# Tuning a minibinder against a Caulobacter protein

A tyrosine sits in a loop of the target, a carboxymuconolactone decarboxylase family protein from Caulobacter. That loop, a proline-rich stretch and the neighboring helices form the site for a 65-residue minibinder. All structures and outcomes here come from computer prediction, with no experiment to confirm them.

Target sequence: MEFSLHNWTTAPADSRAALKRVGEELGYVPALLAQMAESPPVLEAYGTLSAIFRRSSLTPIEQQIVLLAVSVENASHYCTPAHAIRARAASLDEAAVTAIRRGRPLPDARQEALRRLTVQMVRKHGTVSESELDAFVTAGFTRANILEIILAVGLKTLSNYVAFVAKTPLDPPMVAEAFAAGRPCA

Starting binder: MKLYTKEELKKTAYENTLFLAKKYDIDINSEEFKEMYDYILKMLEKYGGNANFPPEKLFKILEFI

In silico complex, binder last:
């Protein structure tokens, strides 16, 4: 089954303004958004949840740890390379990016507590234990941060699943990231 | 809406591949470079000529993903 790479002339009417705004700013509509535009509510939900998550009380680096970890656990061909690039841009060091991609512990204890709870949240479908929650708070995080991880899991499940079902092609930056990691392009 | 010619898409694909190759230290004479170029060109063509933007904006797309 194929999903179209929409632009602001081919998309459903209620997606067109959002695609036009992105296309005017970038000269290009990212493939994920181009395919999400088939459903105006899906495109709106993704943009809205992304904007809301950026306002979370997690730092920019911590936000990228969470988004990358969810995408790795969901085995997203599209979102994993995208979030690896964004994590480096947020100044997460290369060893930490590699560790997350390989499912390995992070050297920093606070960052590791964040990665670990995020991974467990995905694997257990939210049924994390009381001891896992206690360890996370003991590492210096808050109850709000627990809910913000859950928000990120919902957000990335949406994008990871769309990318998989629609067979979203890599945008140019992710192509280069895939070659650097030794993965063939799809 | 602007439609880009096949020649404009080839130029864009090459410029993007060259920019990315420099960033990732990929030899322009390598098979990896050729494969990247071919992939990017196919992707731009898949948009039916509706995609063309300069390499310096390439990483801005990640703010939307």
């Amino acid at each position: 089954m194929e999903f179209s790479l929409h632009n602001w002339t081919t998309a459903p009417a209620d997606s067109r303004a959002a695609l036009k705004r992105v296309g005017e700013e970038l000269g290009y509509v990212p493939a994920l958004l181009a395919q999400m535009a088939e459903s105006p509510p899906v495109l709106e939900a993704y943009g809205t949840l992304s904007a809301i998550f950026r306002r979370s009380s997690l730092t920019p680096i911590e936000q990228q740890i969470v988004l990358l970890a969810v995408s790795v656990e969901n085995a997203s061909h599209y979102c994993t390379p995208a979030h690896a690039i964004r994590a480096r841009a947020a100044s997460l060091d290369e060893a930490a990016v590699t560790a997350i991609r390989r499912g390995r512990p992070l050297p920093d204890a606070r960052q590791e507590a964040l990665r670990r709870l995020t991974v467990q949240m995905v694997r257990k479908h939210g049924t994390v234990s009381e001891s896992e929650l206690d360890a996370f708070v003991t590492a210096g995080f808050t109850r709000a941060n627990i809910l913000e991880i859950i928000l990120a899991v919902g957000l990335k499940t949406l994008s990871n699943y769309v990318a998989f079902v629609a067979k979203t092609p890599l945008d140019p930056p992710m192509v280069a990231e895939a070659f650097a990691a030794g993965r063939p392009c799809a | 809406m602007k439609l880009y010619t096949k020649e404009e898409l080839k130029k864009t694909a090459y410029e993007n591949t060259l920019f990315l190759a420099k960033k990732y230290d990929i030899d322009i004479n390598s098979e990896e470079f050729k494969e990247m170029y071919d992939y990017i060109l196919k992707m731009l063509e898949k948009y039916g000529g509706n995609a063309n933007f300069p390499p310096e904006k390439l990483f801005k797309i990640l703010e939307f993903i």

Each step mutates the binder and compares the result with the best design so far.

## Step 1: K57E and E63Q

Do K57E and E63Q raise, lower or preserve binding?

Prediction: They lower it. In binder helix 3, K57 grazes target E25 and L26, whereas E57 makes no lasting contact. Q63 trades a faint contact with target R54 for a hydrogen bond to E25. A negative charge near E25 may be unwelcome, but neither mutation is tested alone.

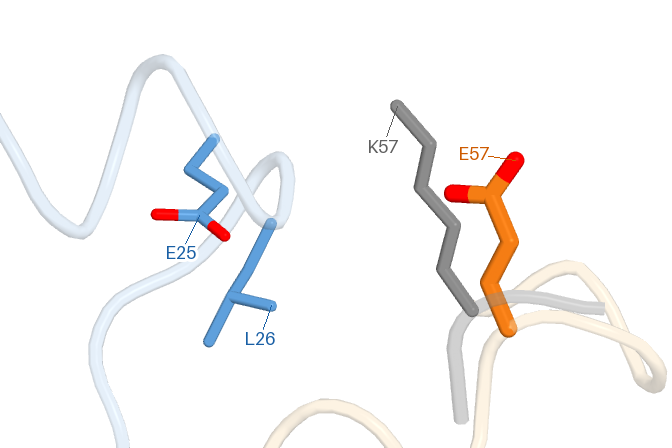
K57E beside target E25 and L26, with the old side chain gray, the new one orange and target residues blue. Dashes in these pictures mark polar contacts in a single prediction; the description keeps to bonds found in a majority of the models.

## Step 2: N50Q, A51D and L58F

Where does the N50Q, A51D, L58F variant land relative to the best design so far?

Prediction: Far below it, with no reliable placement on the target. Originally, binder loop residues N50 and A51 only skim the target, while L58 in helix 3 rests on target P172. A bulkier ring there, or a new charge near target Y28, could spoil the fit.

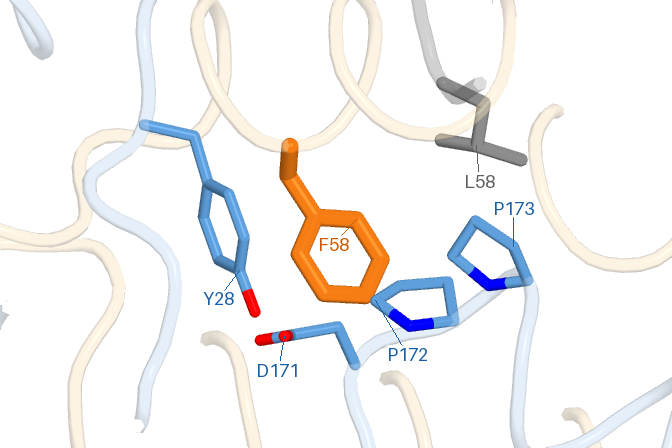
L58F, overlaid on the earlier pose, with target Y28, D171, P172 and P173.

## Step 3: L44I, I61L and I65S

Do L44I, I61L and I65S reduce the binder's affinity?

Prediction: Yes, sharply, and the binding mode becomes uncertain. Binder L44 has no regular target partner, but I61 nestles among target L26, Y28, P30, D171 and P173, and terminal I65 meets P30 and Y78. Losing that terminal hydrophobic side chain is one possible cause.

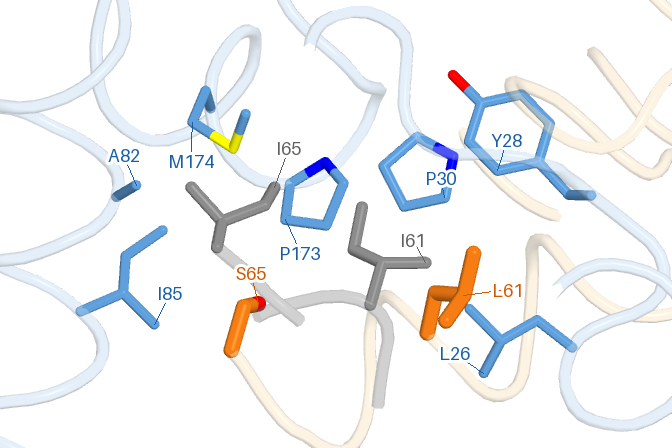
I65S and I61L, overlaid on the earlier pose, with target L26, Y28, P30, A82, I85, P173 and M174.

## Step 4: K57R, F59T and I65V

With K57R, F59T and I65V, is binding increased, decreased or unchanged?

Prediction: Decreased. Binder F59 in helix 3 lies against target I85 and P173, but T59 loses both. V65 also disengages, R57 only brushes target G27, and the binder shifts. The smaller side chains at 59 and 65 probably leave hydrophobic surface uncovered.

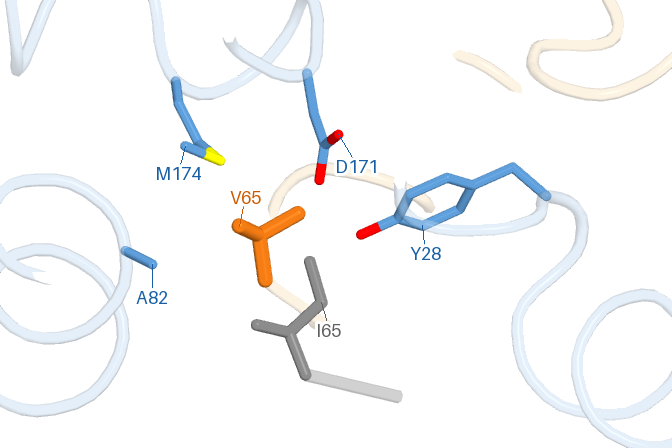
I65V, with the old binder overlaid on the new pose, near target Y28, A82, D171 and M174.

## Step 5: M43T and N52S

Should M43T and N52S go into affinity maturation?

Prediction: Yes, they seem to boost binding, and both carry forward. T43 in binder helix 2 keeps methionine's contact with target P169. In the binder loop, N52 bonds backbone to backbone with target G27, and S52 also hydrogen-bonds to that glycine's backbone. Small hydroxyl side chains may fit these spots more neatly, though their separate contributions are unknown.

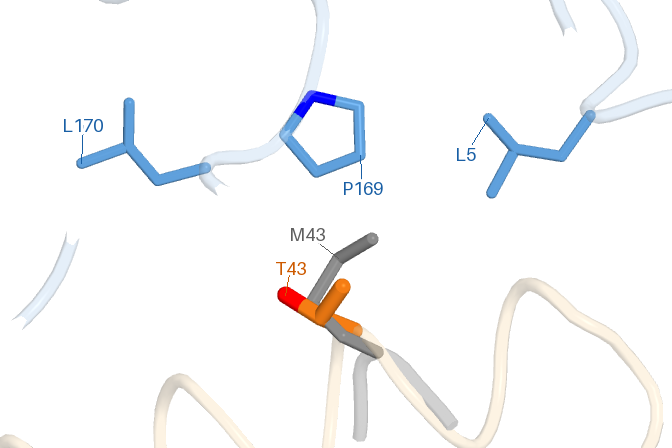
M43T beside target L5, P169 and L170.

## Step 6: Y47Q and I61Y

Do Y47Q and I61Y strengthen, weaken or preserve binding?

Prediction: They weaken it greatly. Y47 in binder helix 2 hydrogen-bonds to the backbone of target V29 and A31, while Q47 keeps only the V29 bond. Y61 touches the same target residues as I61, so the contacts hardly explain so large a drop.

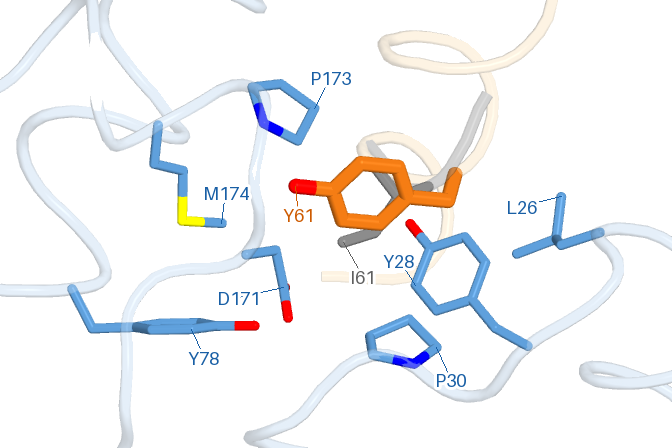
I61Y among target L26, Y28, P30, Y78, D171, P173 and M174.

## Step 7: Y47Q

Where does Y47Q alone land against the best design so far?

Prediction: Below it. Binder Q47 again loses the bond to target A31, and now leans on target Y28 instead of L5. Tyrosine's rigid ring probably holds its hydroxyl where both backbone partners are in reach. The milder drop suggests that I61Y adds to the loss in step 6.

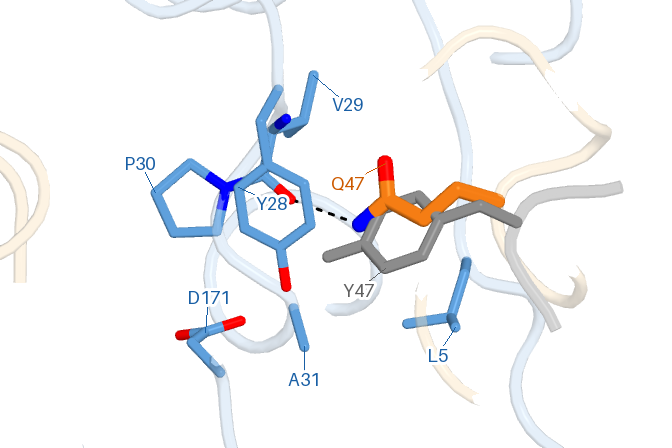
Y47Q with target L5, Y28, V29, P30, A31 and D171.

## Step 8: S52P and F64Y

Do S52P and F64Y reduce affinity for the target?

Prediction: Yes, they do. Binder P52 gives up serine's hydrogen bond to target G27, consistent with proline having neither a hydroxyl nor a backbone NH. In helix 3, Y64 keeps phenylalanine's contacts with target V22 and L26 and exchanges E25 for L33. The missing bond is a plausible cause, but is not isolated.

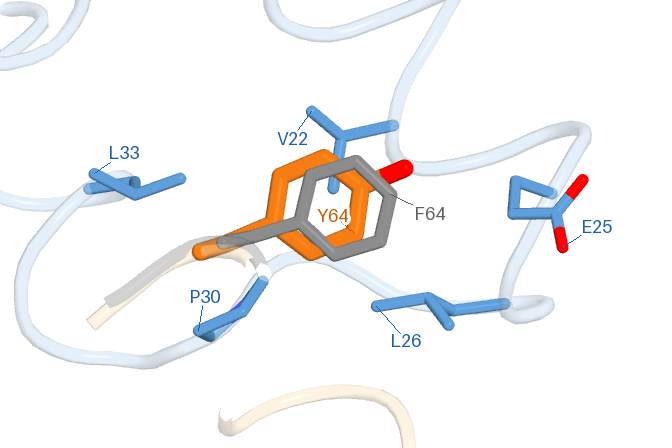
F64Y beside target V22, E25, L26, P30 and L33.

## Step 9: Y24F

Does Y24F leave binding increased, decreased or unchanged?

Prediction: Essentially unchanged, so the best design so far stands. F24 in binder helix 1 loses tyrosine's hydrogen bond to target E177 but still covers A176, E177 and A180. The hydroxyl appears dispensable, perhaps because water serves the glutamate equally well.

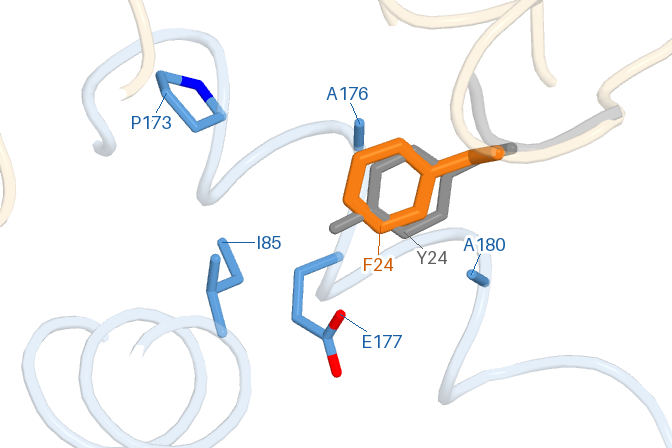
Y24F with target I85, P173, A176, E177 and A180.

## Step 10: F53Y

Does F53Y belong in affinity maturation?

Prediction: Yes, it seems to improve binding, and it carries forward. Both rings sit in the binder loop against target Y28 and P172. The added hydroxyl may suit a partly exposed position, but no new contact accounts for the gain.

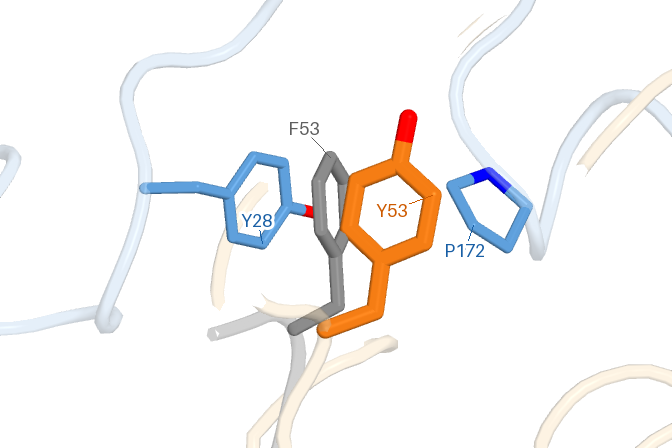
F53Y with target Y28 and P172.

## Step 11: S52N and L62K

Do S52N and L62K raise, lower or preserve binding?

Prediction: They lower it substantially. L62 in binder helix 3 fits against target A82, I85 and R86, whereas K62 finds no stable partner. The binder shifts, and N52 leaves target G27 for L5, H6, N7 and V29. Since the starting design accommodates N52, suspicion falls on placing a positive charge on a hydrophobic patch beside an arginine.

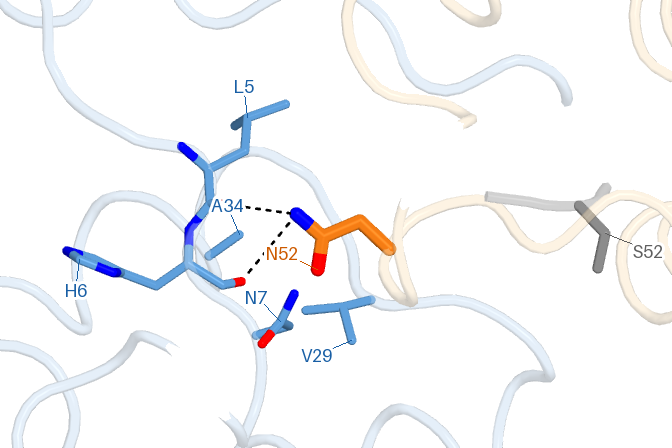
S52N, with the old binder overlaid on the new pose, near target L5, H6, N7, V29 and A34.

## Step 12: L58E

Where does L58E land relative to the best design so far?

Prediction: Far below it. Binder L58 rests on target P172, but E58 merely grazes L26, and the binder moves. A proline ring offers nonpolar surface and nothing to offset a charge, which likely explains the loss.

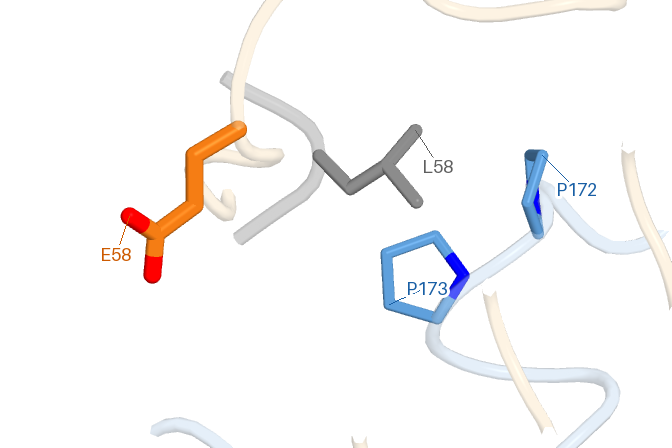
L58E beside target P172 and P173.

## Step 13: Y53F and I61Y

Do Y53F and I61Y reduce affinity?

Prediction: No, it stays about level, and neither is kept. Binder F53 retains target Y28 and P172 and adds a backbone bond to G27. Y61 leaves target L26, Y28 and P30 for A82 and I85, hydrogen-bonding to the A82 backbone. This alternative placement may be why tyrosine fares better here than in step 6.

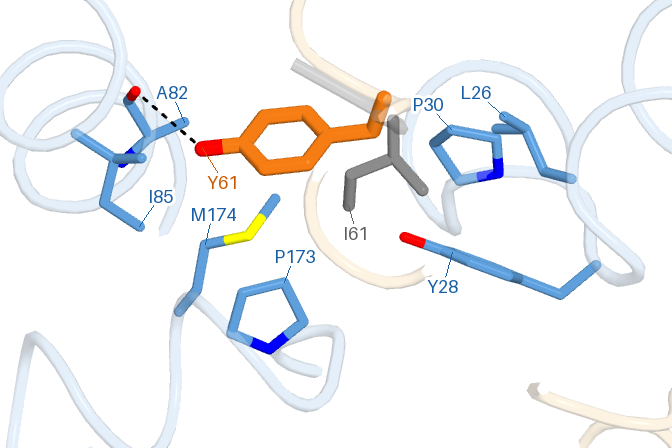
I61Y with target L26, Y28, P30, A82, I85, P173 and M174.

## Step 14: M36D, K46L and A51V

With M36D, K46L and A51V, is binding increased, decreased or unchanged?

Prediction: Greatly decreased. M36 in binder helix 2 spans target V175, A176 and F179, while D36 keeps only V175 and forms a salt bridge with R183. Binder L46 and V51, previously marginal positions, settle on target P169 and Y28, but S52 loses its bond to G27. The new contacts may not repay the lost hydrophobic cover.

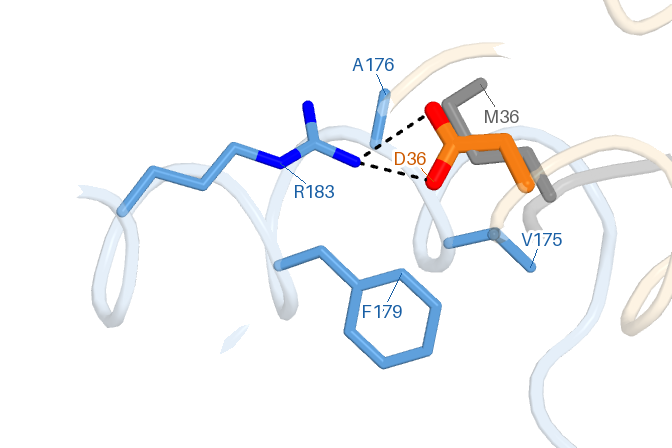
M36D with target V175, A176, F179 and R183.

## Step 15: Y24F, I61G and F64Y

Should Y24F, I61G and F64Y go into affinity maturation?

Prediction: Yes, together they seem to boost binding, and all carry forward. Binder F24 keeps its ring contacts without the bond to target E177. Y64 lies against target V22, L26 and L33 and now hydrogen-bonds to E25. G61 gives up most of isoleucine's contacts, while binder L58 gains a backbone bond to target Y28. Removing bulk may let helix 3 settle differently, though no single mutation can be credited.

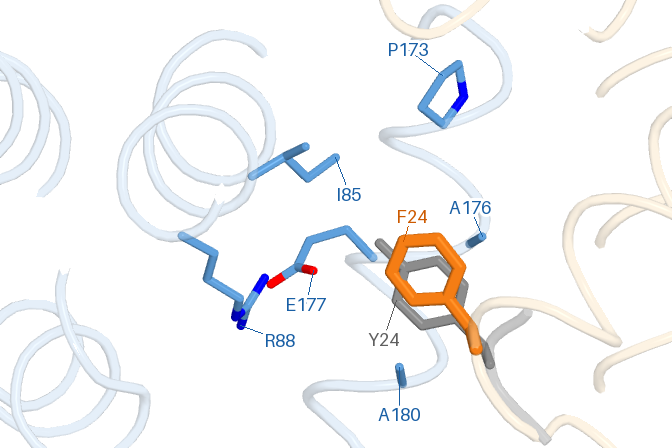
Y24F beside target I85, R88, P173, A176, E177 and A180.

## What this target wants

The best design overall combines Y24F, M43T, N52S, F53Y, I61G and F64Y. It is predicted to bind far better than the start, with a confidently modelled interface.

Final binder: MKLYTKEELKKTAYENTLFLAKKFDIDINSEEFKEMYDYILKTLEKYGGNASYPPEKLFKGLEYI

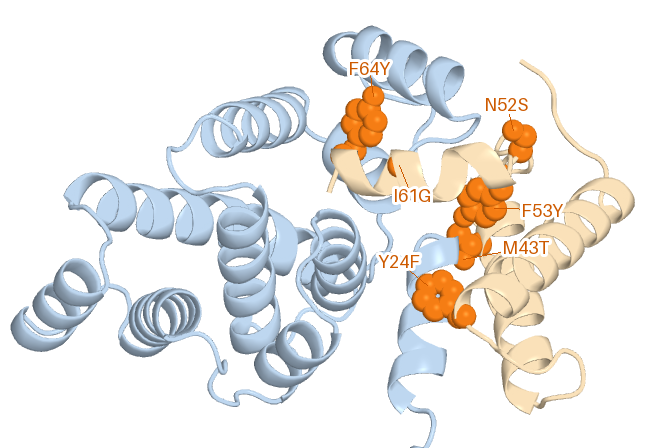
The final complex, with the target pale blue, the binder pale orange and mutated side chains as orange spheres.

The predictions favor hydrophobic cover over the target's P172 to F179 stretch, supplied by binder L20, M36, I40 and L58, with either phenylalanine or tyrosine at 24. Binder F59, L62 and I65 extend that cover toward target I85 and Y78.

Around the target's Y28 loop, they favor tyrosine at binder 47 for its backbone hydrogen bonds, tyrosine at 53 for the Y28 and P172 surface, and serine at 52, introduced alongside threonine at 43. An aromatic ring at binder 64 covers target V22 and L26. Binder 61 needs no large side chain, at least alongside F24 and Y64.

The clearest things to avoid are glutamate at binder 58 and glutamine at 47. On weaker evidence from combined mutations, the predictions also disfavor charges at 36 and 62, proline at 52, and smaller side chains at 59 and 65.